Target, the transcription factor zinc-finger domain-containing protein from a bacterium: MDNINKKQCRFCGEFIEANAGLCPVCKQSTAAGAILDLRRLPNCPICKIPIYPAKINIHSVYHCEECEGTAISKEVMMKLQPMEPKKFIRSQLAREHIRPPYFEPRDKPPFLICPFCMKKMKEIKFTNMTVDICEKCGAVWFDAGKEKHINEILGSYKLKRLKDNEGRRR
Starting binder, a 74-residue minibinder: SEEEEEREISRIIERLLPILEEYREVYRQNPGIEFLRFHYIQFIEYVIEVLREYNPGNRGLIRELERVLEEVEQ

The predicted pose of the binder on its target:
């Protein structure tokens, strides 16, 4: 039951037809060894600047260097896995007190525009956070660090940029 | 103490149930968004797995969650 006639975009993680030359989601080349095309970068829906490929563990995402928000394709969202139950329970047992939820109000327009397909996104409110979802392509936008909250049980993911350009602290 | 650890694990599990209910409500309000259904299913399965590992005697809750899972997967 595998998708043997599909391939995965190196930059956004979407599954695409094996013979496709461009990713229909992030528009980057699908060729083996393709170099990131800076002219095809999506824009941050909040900051309106280009967002760049990054990794959450092994999963490819796009990350805004200004607001630190993250755009995650539908296929990557469906591959995120929870933390093992034993590890989860141990991490919860190590906590000594309840921390209150923290919300930071968004200073943004009434709705966001999907960085991939340019359609209006739908805002979905959870008790501890808000996410934006593109109803057309299924992409999800998370405010800075909030991708960990929707899958709190999934544990912390370490974000790594695909390419660290010039002068970023190390 | 083993008794204190069991009570704390029960509290941890009890905290998961309101979160699971929130996922259910978000999914029901947005039935056309495929990944919400996927993550709701995944979270139900996760809570069942935690219960089976750490509170297997709560058969009533496990069966109820299994029924909810079947309903969503229809």
């Amino acid at each position: 039951m595998d998708n043997i006639n599909k391939k995965q975009c190196r930059f956004c993680g979407e599954f695409i037809e094996a013979n496709a030359g461009l990713c229909p989601v992030c528009k980057q080349s699908t060729a083996a060894g393709a170099i990131l095309d800076l002219r095809r970068l999506p824009n941050c829906p909040i900051c309106k600047i280009p967002i760049y490929p990054a990794k959450i563990n092994i999963h490819s995402v796009y990350h805004c260097e200004e607001c630190e928000g993250t755009a995650i394709s539908k296929e990557v969202m469906m591959k995120l896995q929870p933390m093992e139950p034993k590890k989860f329970i141990r991490s919860q047992l190590a906590r000594e007190h309840i921390r209150p939820p923290y919300f930071e109000p968004r200073d943004k327009p009434p709705f966001l525009i999907c960085p991939f397909c340019m359609k209006k996104m739908k805002e979905i409110k959870f008790t501890n956070m808000t996410v934006d979802i593109c109803e057309k392509c299924g992409a999800v936008w998370f405010d800075a660090g909030k991708e960990k909250h929707i899958n709190e049980i999934l544990g912390s993911y370490k974000l790594k940029r695909l390419k660290d350009n010039e002068g970023r602290r190390r | 103490s083993e008794e204190e650890e069991e009570r704390e694990i029960s509290r941890i599990i009890e905290r998961l149930l309101p979160i699971l209910e929130e996922y259910r409500e978000v999914y029901r309000q947005n039935p056309g968004i495929e990944f919400l259904r996927f993550h709701y299913i995944q979270f139900i399965e996760y809570v069942i797995e935690v219960l089976r590992e750490y509170n297997p005697g709560n058969r009533g809750l496990i069966r109820e969650l299994e029924r909810v899972l079947e309903e969503v997967e229809q």

The structures described here are computer models, and every outcome is a prediction computed from those modelled interfaces, not a measurement. In the starting model, two binder helices lay across a largely greasy surface of the target. Helix 1 ran along F88, Q92 and L93 towards F126 and T127. Helix 2 covered M77, M78, P82, P85 and I133, and its far end reached K86 and I89. Charged and polar groups edged this surface, notably K74, K86 and K122, along with exposed backbone at M83 and T127. Each design below was compared with the best one so far, called the parent.

The first design carried one mutation, Y54F, near the end of binder helix 2. Y54 packed on target P85, K86 and I89. The mutation was predicted to improve binding, and F54 was carried forward. The phenylalanine kept all three contacts. The tyrosine hydroxyl had made no listed hydrogen bond, so its loss probably cost little in this greasy spot.

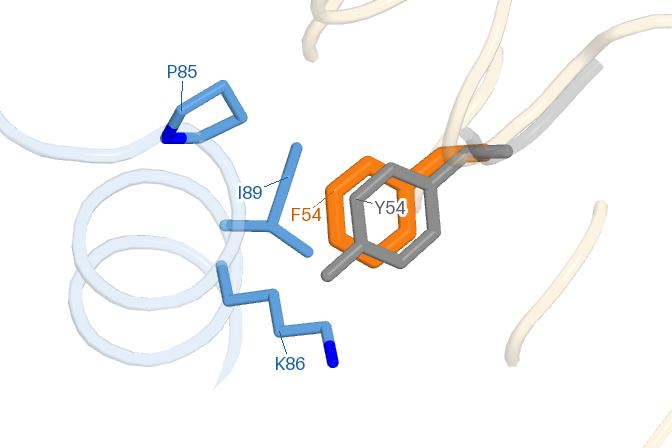
Close-up of Y54F, with the old side chain in gray, the new one in orange and target residues P85, K86 and I89 in blue. Only one of the repeated predictions is pictured each time, with dashes for its possible hydrogen bonds; only those that persist from model to model count as bonds in the text.

The next design combined E22L, V26A, E34L and F38N. In the parent, E22 hydrogen-bonded to T127 and packed on F126, V26 also packed on F126, E34 formed a salt bridge with K74, and F38 packed on M78. Predicted affinity fell sharply, and the parent was kept. The new contacts could not be read reliably. Replacing two acids with leucine may have sacrificed polar partners, but the four effects cannot be separated.

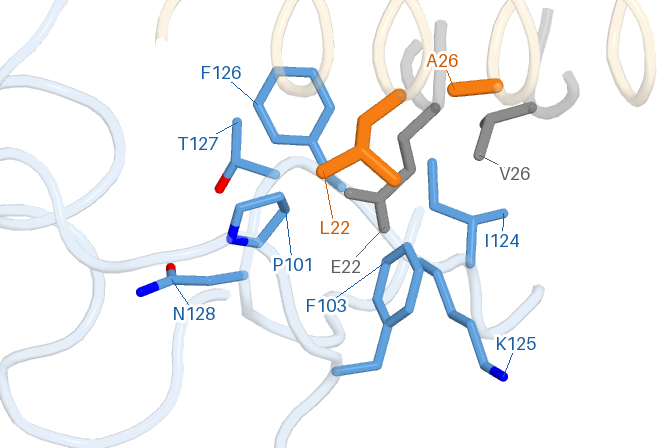
Close-up of E22L and V26A, with target residues P101, F103, I124, K125, F126, T127 and N128.

I19E was tested alone. I19, on helix 1, packed on target I153. Predicted affinity was essentially unchanged, and the parent stayed in place. E19 made no lasting contact with the target, and Y46 lost its packing on M83. The I19 contact therefore seems to have contributed little.

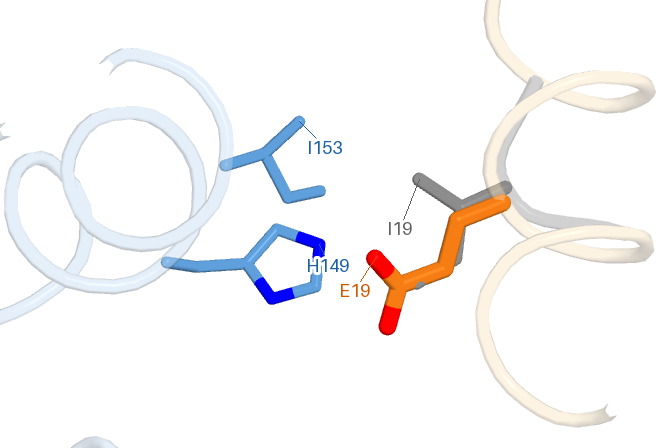
Close-up of I19E, with target residues H149 and I153.

R15I, Y23M, V26Y and L36I came together next. R15 packed on I98, Y23 and V26 on F126, and L36 on I133. This combination was predicted to impair binding severely, and none of it was retained. The model gave no dependable view of the new contacts. The bulkier tyrosine at 26 may have crowded F126, though any of the four could have contributed.

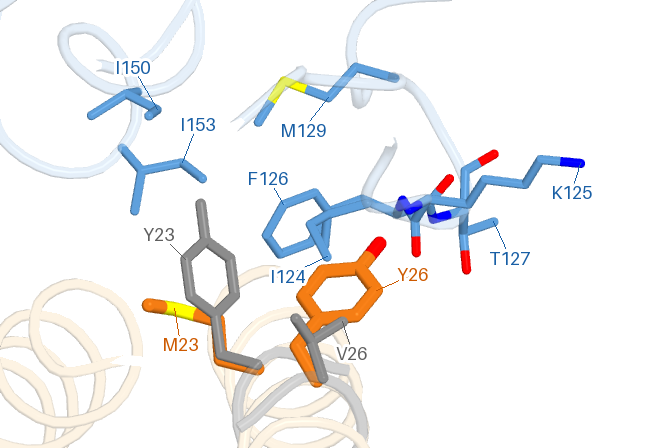
Close-up of V26Y and Y23M laid onto the earlier design's pose, with target residues I124, K125, F126, T127, M129, I150 and I153.

Another design joined E8D, N30S, E34M and F54Y. E8 packed on L93, N30 hydrogen-bonded to K122 and packed on I124, E34 held its salt bridge with K74, and F54 packed on P85, K86 and I89. Predicted affinity dropped by a large margin, so the parent remained. The replacement contacts were too uncertain to interpret. Uncharged methionine could not keep the salt bridge to K74, a possible but unisolated cause.

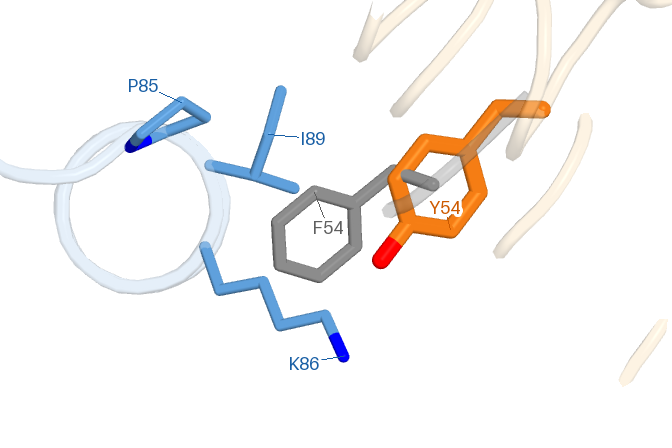
Close-up of F54Y, with target residues P85, K86 and I89.

The mutations R15E, F35V, F38S and E49P followed as a set. R15 packed on I98, F35 on M77, I133 and V140, F38 on M78, and E49 on P85. Binding was predicted to be impaired, though less drastically than in the preceding design, and the parent was kept. No reliable new contacts emerged. Proline generally disrupts a helix, so E49P is one suspect among four.

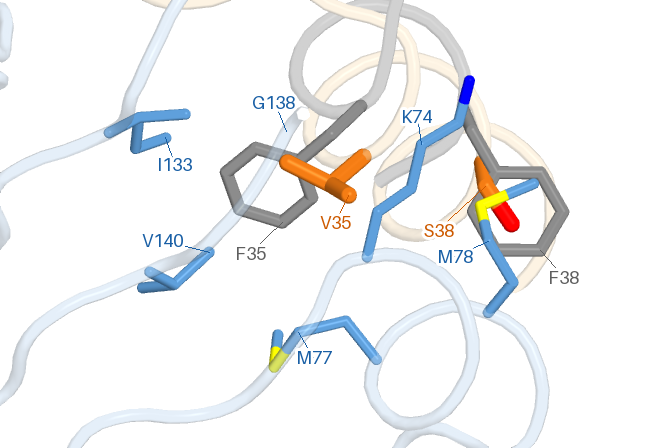
Close-up of F35V and F38S, with target residues K74, M77, M78, I133, G138 and V140.

P18Y was then paired with F35V. P18, in helix 1, had no lasting target contact, while F35 packed on M77, I133 and V140. The pair was predicted to improve binding by a large margin, and both mutations were carried forward. V35 kept the contacts of the larger phenylalanine, and Y18 still had no lasting contact of its own. These contacts do not explain the size of the gain, nor show which mutation produced it.

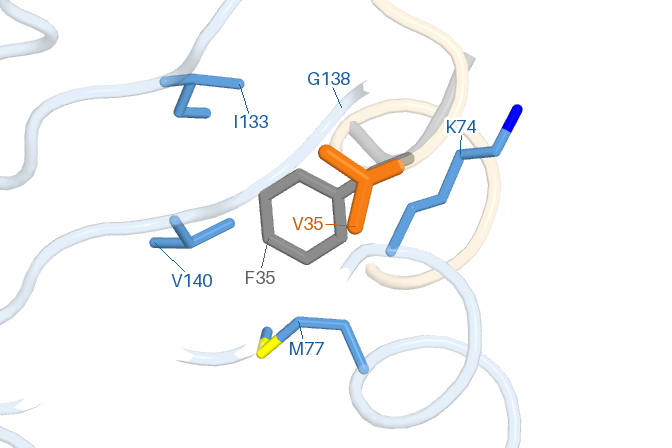
Close-up of F35V, with target residues K74, M77, I133, G138 and V140.

On this new parent, R15Y, L16W, E22L and N30G were combined. R15 only grazed Q92, L16 packed on F88, E22 packed on F126 and T127 and hydrogen-bonded to T127, and N30 hydrogen-bonded to K122. Predicted affinity fell heavily, and the parent was unchanged. The new interface could not be resolved with confidence. Leucine cannot replace the hydrogen bonds of E22, which may be part of the reason.

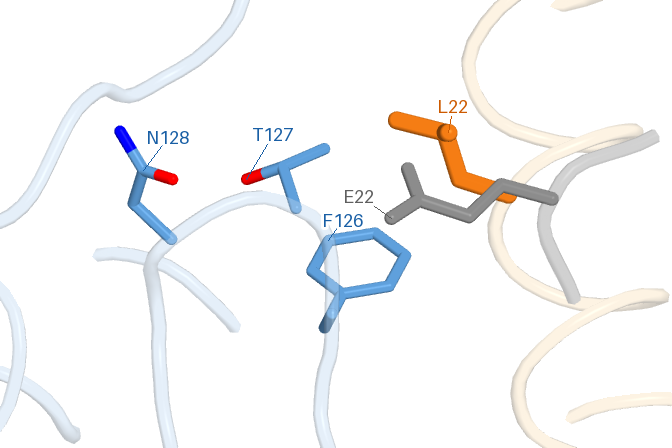
Close-up of E22L, with target residues F126, T127 and N128.

E8R, R15N, V26A and H39M made up the next design. E8 packed on L93, R15 still only grazed Q92, V26 packed on F126, and H39 packed on M77 and L154 and hydrogen-bonded to the M77 backbone. The set was predicted to improve binding, and all four mutations were carried forward. The R8 side chain hydrogen-bonded to the backbone of L93, R95 and E96 and packed on I98. N15 reached the R99 backbone and P101, while A26 and M39 kept F126 and M77. The new polar contacts along helix 1 plausibly helped, but no single mutation can be credited.

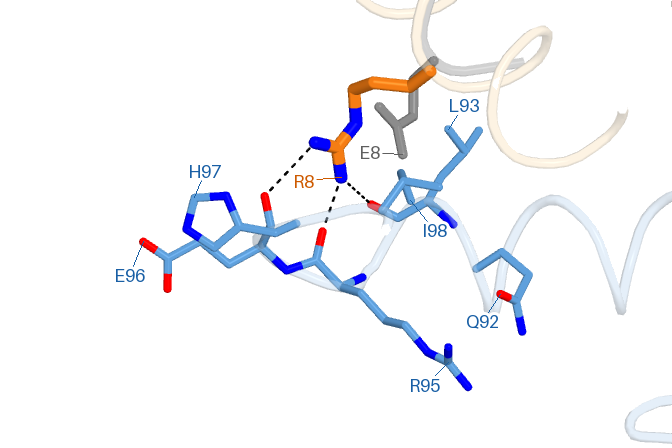
Close-up of E8R, with target residues Q92, L93, R95, E96, H97 and I98.

E34D, L36V, Y46W and F54W were tried together. E34 paired with K74, L36 lay at the margin of I133, Y46 packed on P82, M83, P85, F88 and I153 and hydrogen-bonded to the M83 backbone, and F54 packed on P85, K86 and I89. Predicted affinity held level, and the parent was kept. D34 preserved the salt bridge, V36 packed on F126, and W54 kept its contacts. W46 lost M83 and I153 packing but retained the backbone hydrogen bond, which may explain why so large a change was tolerated.

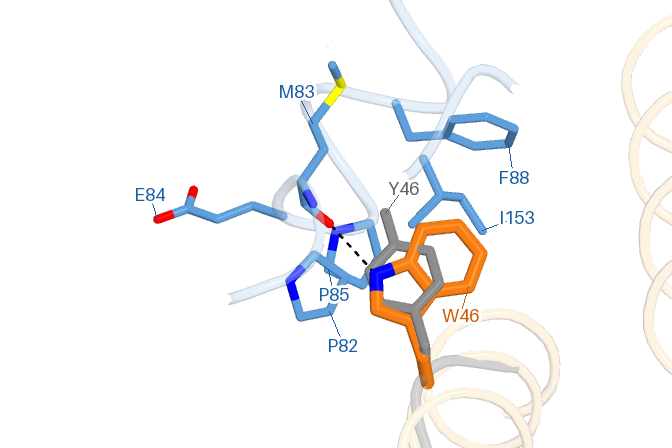
Close-up of Y46W, with target residues P82, M83, E84, P85, F88 and I153.

R8W, E22I, V35G and F43W were introduced as a group. R8 hydrogen-bonded to the backbone of L93, R95 and E96, E22 bonded to T127, V35 packed on K74, M77, I133, G138 and V140, and F43 packed on I153. The group was predicted to impair binding severely, and the parent stood. The new contacts could not be trusted. Glycine has no side chain with which to fill V35's place, while R8W and E22I removed charged groups, so several losses may have combined.

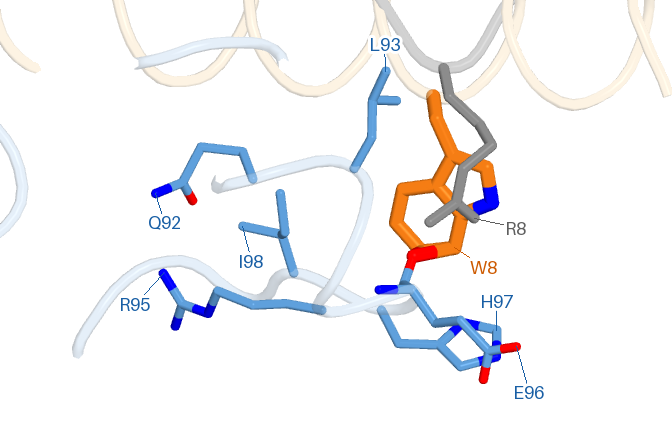
Close-up of R8W, with target residues Q92, L93, R95, E96, H97 and I98.

F43M and E49A formed a smaller pair. F43 packed on I153, and E49 packed on P85. The predicted affinity barely moved, and neither mutation was adopted. M43 still packed on I153, while A49 was left at the edge of P85. One greasy side chain apparently substituted for another at 43, and the E49 contact seemed dispensable.

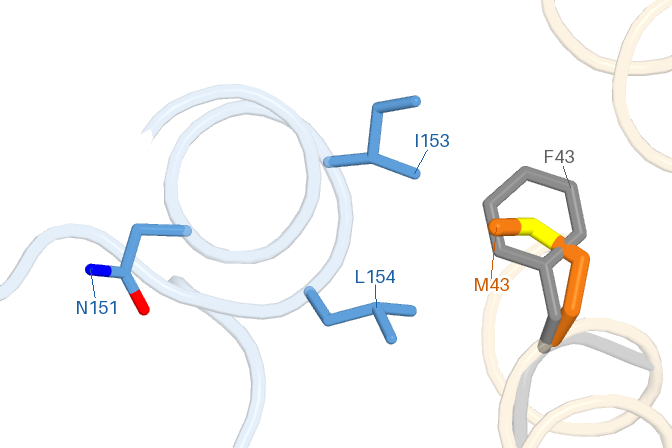
Close-up of F43M, with target residues N151, I153 and L154.

R11Y, Y18W, F38S and F54L were combined next. R11 packed on I98, Y18 packed on P101 and T127 and hydrogen-bonded to T127, F38 packed on M78, and F54 packed on P85, K86 and I89. No real change in binding was predicted, and the parent was retained. Y11 kept I98, W18 kept P101 and the T127 hydrogen bond, and S38 stayed against M78. L54 held only I89. Losses by E5 and I9 near L93 were accompanied by new V50 packing on F88 and I89, perhaps balancing the result.

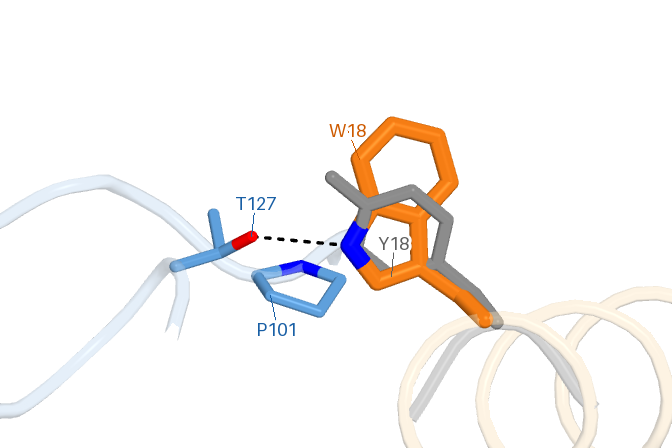
Close-up of Y18W, with target residues P101 and T127.

Y18W, E22N, N30D and F54Y were then tested together. Y18 touched P101 and T127, E22 packed on F126 and T127 and hydrogen-bonded to T127, N30 hydrogen-bonded to K122, and F54 packed on P85, K86 and I89. Predicted affinity again stayed about level, and the parent was kept. N22 retained its packing without the hydrogen bonds, W18 kept only P101, and Y54 kept K86 and I89. D30 gained a salt bridge with K122 but sat near the like-charged E135, which may have offset the benefit.

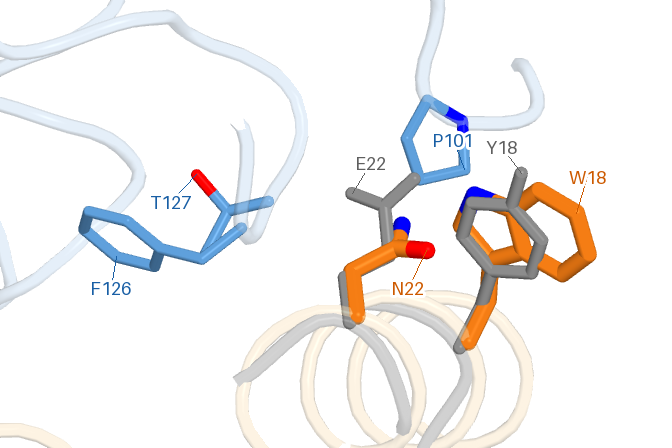
Close-up of E22N and Y18W, with target residues P101, F126 and T127.

Y46M was tested by itself. Y46 packed on P82, M83, P85, F88 and I153 and hydrogen-bonded to the M83 backbone. The mutation was predicted to impair binding, and the parent was kept. M46 still packed on P82, F88 and I153 but lost M83, P85 and the hydrogen bond. Methionine is greasy but lacks tyrosine's ring and hydroxyl, the likely source of the loss.

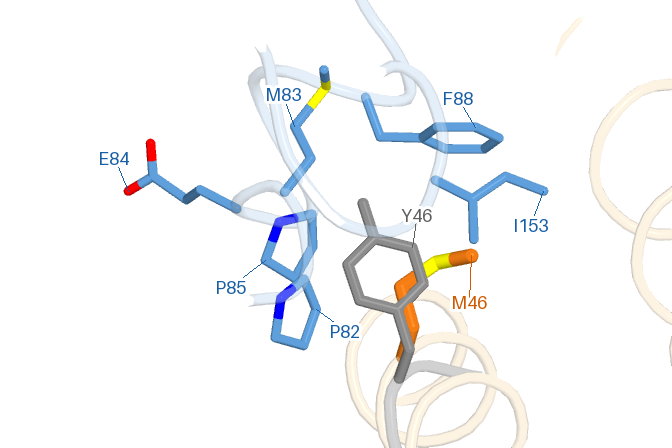
Close-up of Y46M, with target residues P82, M83, E84, P85, F88 and I153.

R8V was paired with Y46H. R8 hydrogen-bonded to the backbone of L93, R95 and E96 and packed on I98, and Y46 made the broad contacts just described. Predicted affinity fell, and neither mutation was adopted. V8 packed only on L93, and H46 only on P82 and F88. Both positions lost hydrogen bonds to the target backbone, which probably contributed, although their shares cannot be separated.

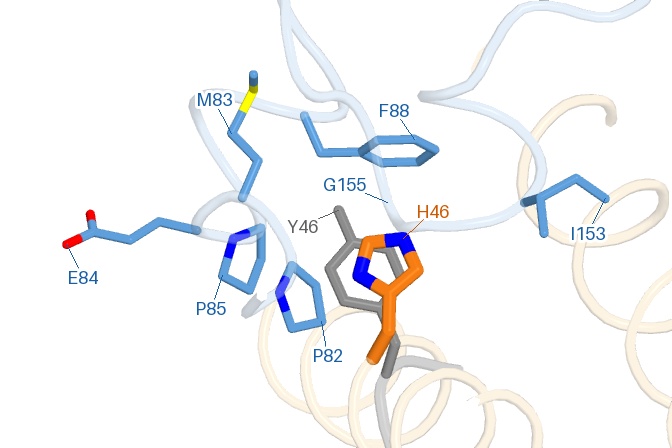
Close-up of Y46H, with target residues P82, M83, E84, P85, F88, I153 and G155.

The best design overall was therefore the parent carrying Y54F, P18Y, F35V, E8R, R15N, V26A and H39M. Its predicted gain over the starting binder was large: SEEEEERRISRIIENLLYILEEYREAYRQNPGIEVLRFMYIQFIEYVIEVLREFNPGNRGLIRELERVLEEVEQ

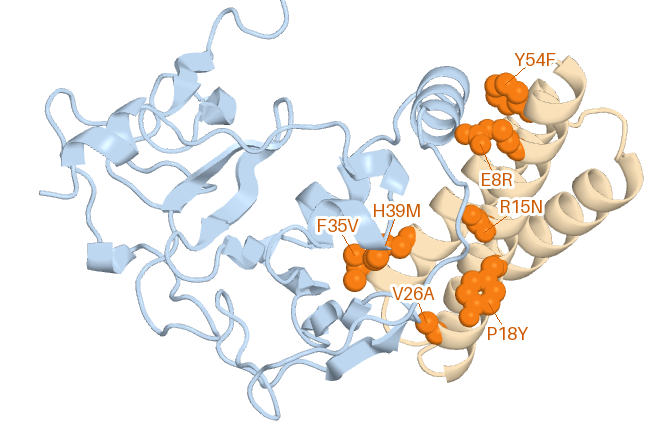
The whole final complex, with the target in pale blue, the binder in pale orange and the side chains that differ from the start shown as orange spheres.

The predictions favor a binder that covers this target's greasy surface while keeping a few well-placed polar contacts. Position 46 is the clearest anchor: it favors a large aromatic side chain that can also hydrogen-bond to the M83 backbone. Tyrosine did this best, tryptophan was tolerated in a combination, and methionine was worse on its own. Position 54 favors a greasy side chain against P85, K86 and I89, with phenylalanine preferred over tyrosine in the only isolated comparison. Position 35 accepts valine against M77, I133 and V140, whereas glycine appeared only in a failed combination.

The polar lessons carry more doubt, because those mutations came in groups. Arginine at 8 suits the exposed backbone from L93 to E96, and asparagine at 15 suits that of R99. An acid at 34 is favored opposite K74, with aspartate as good as glutamate in the one combination that tested it. At 22, glutamate bonds to T127 and asparagine was tolerated, but leucine and isoleucine appeared only in designs that fell far. Small alanine at 26 is compatible with F126, though it also appeared in one poor combination. Positions 19, 43 and 49 allow more freedom, although proline at 49 is best avoided. Above all, the predictions advise against trading the polar contacts at the rim for more grease.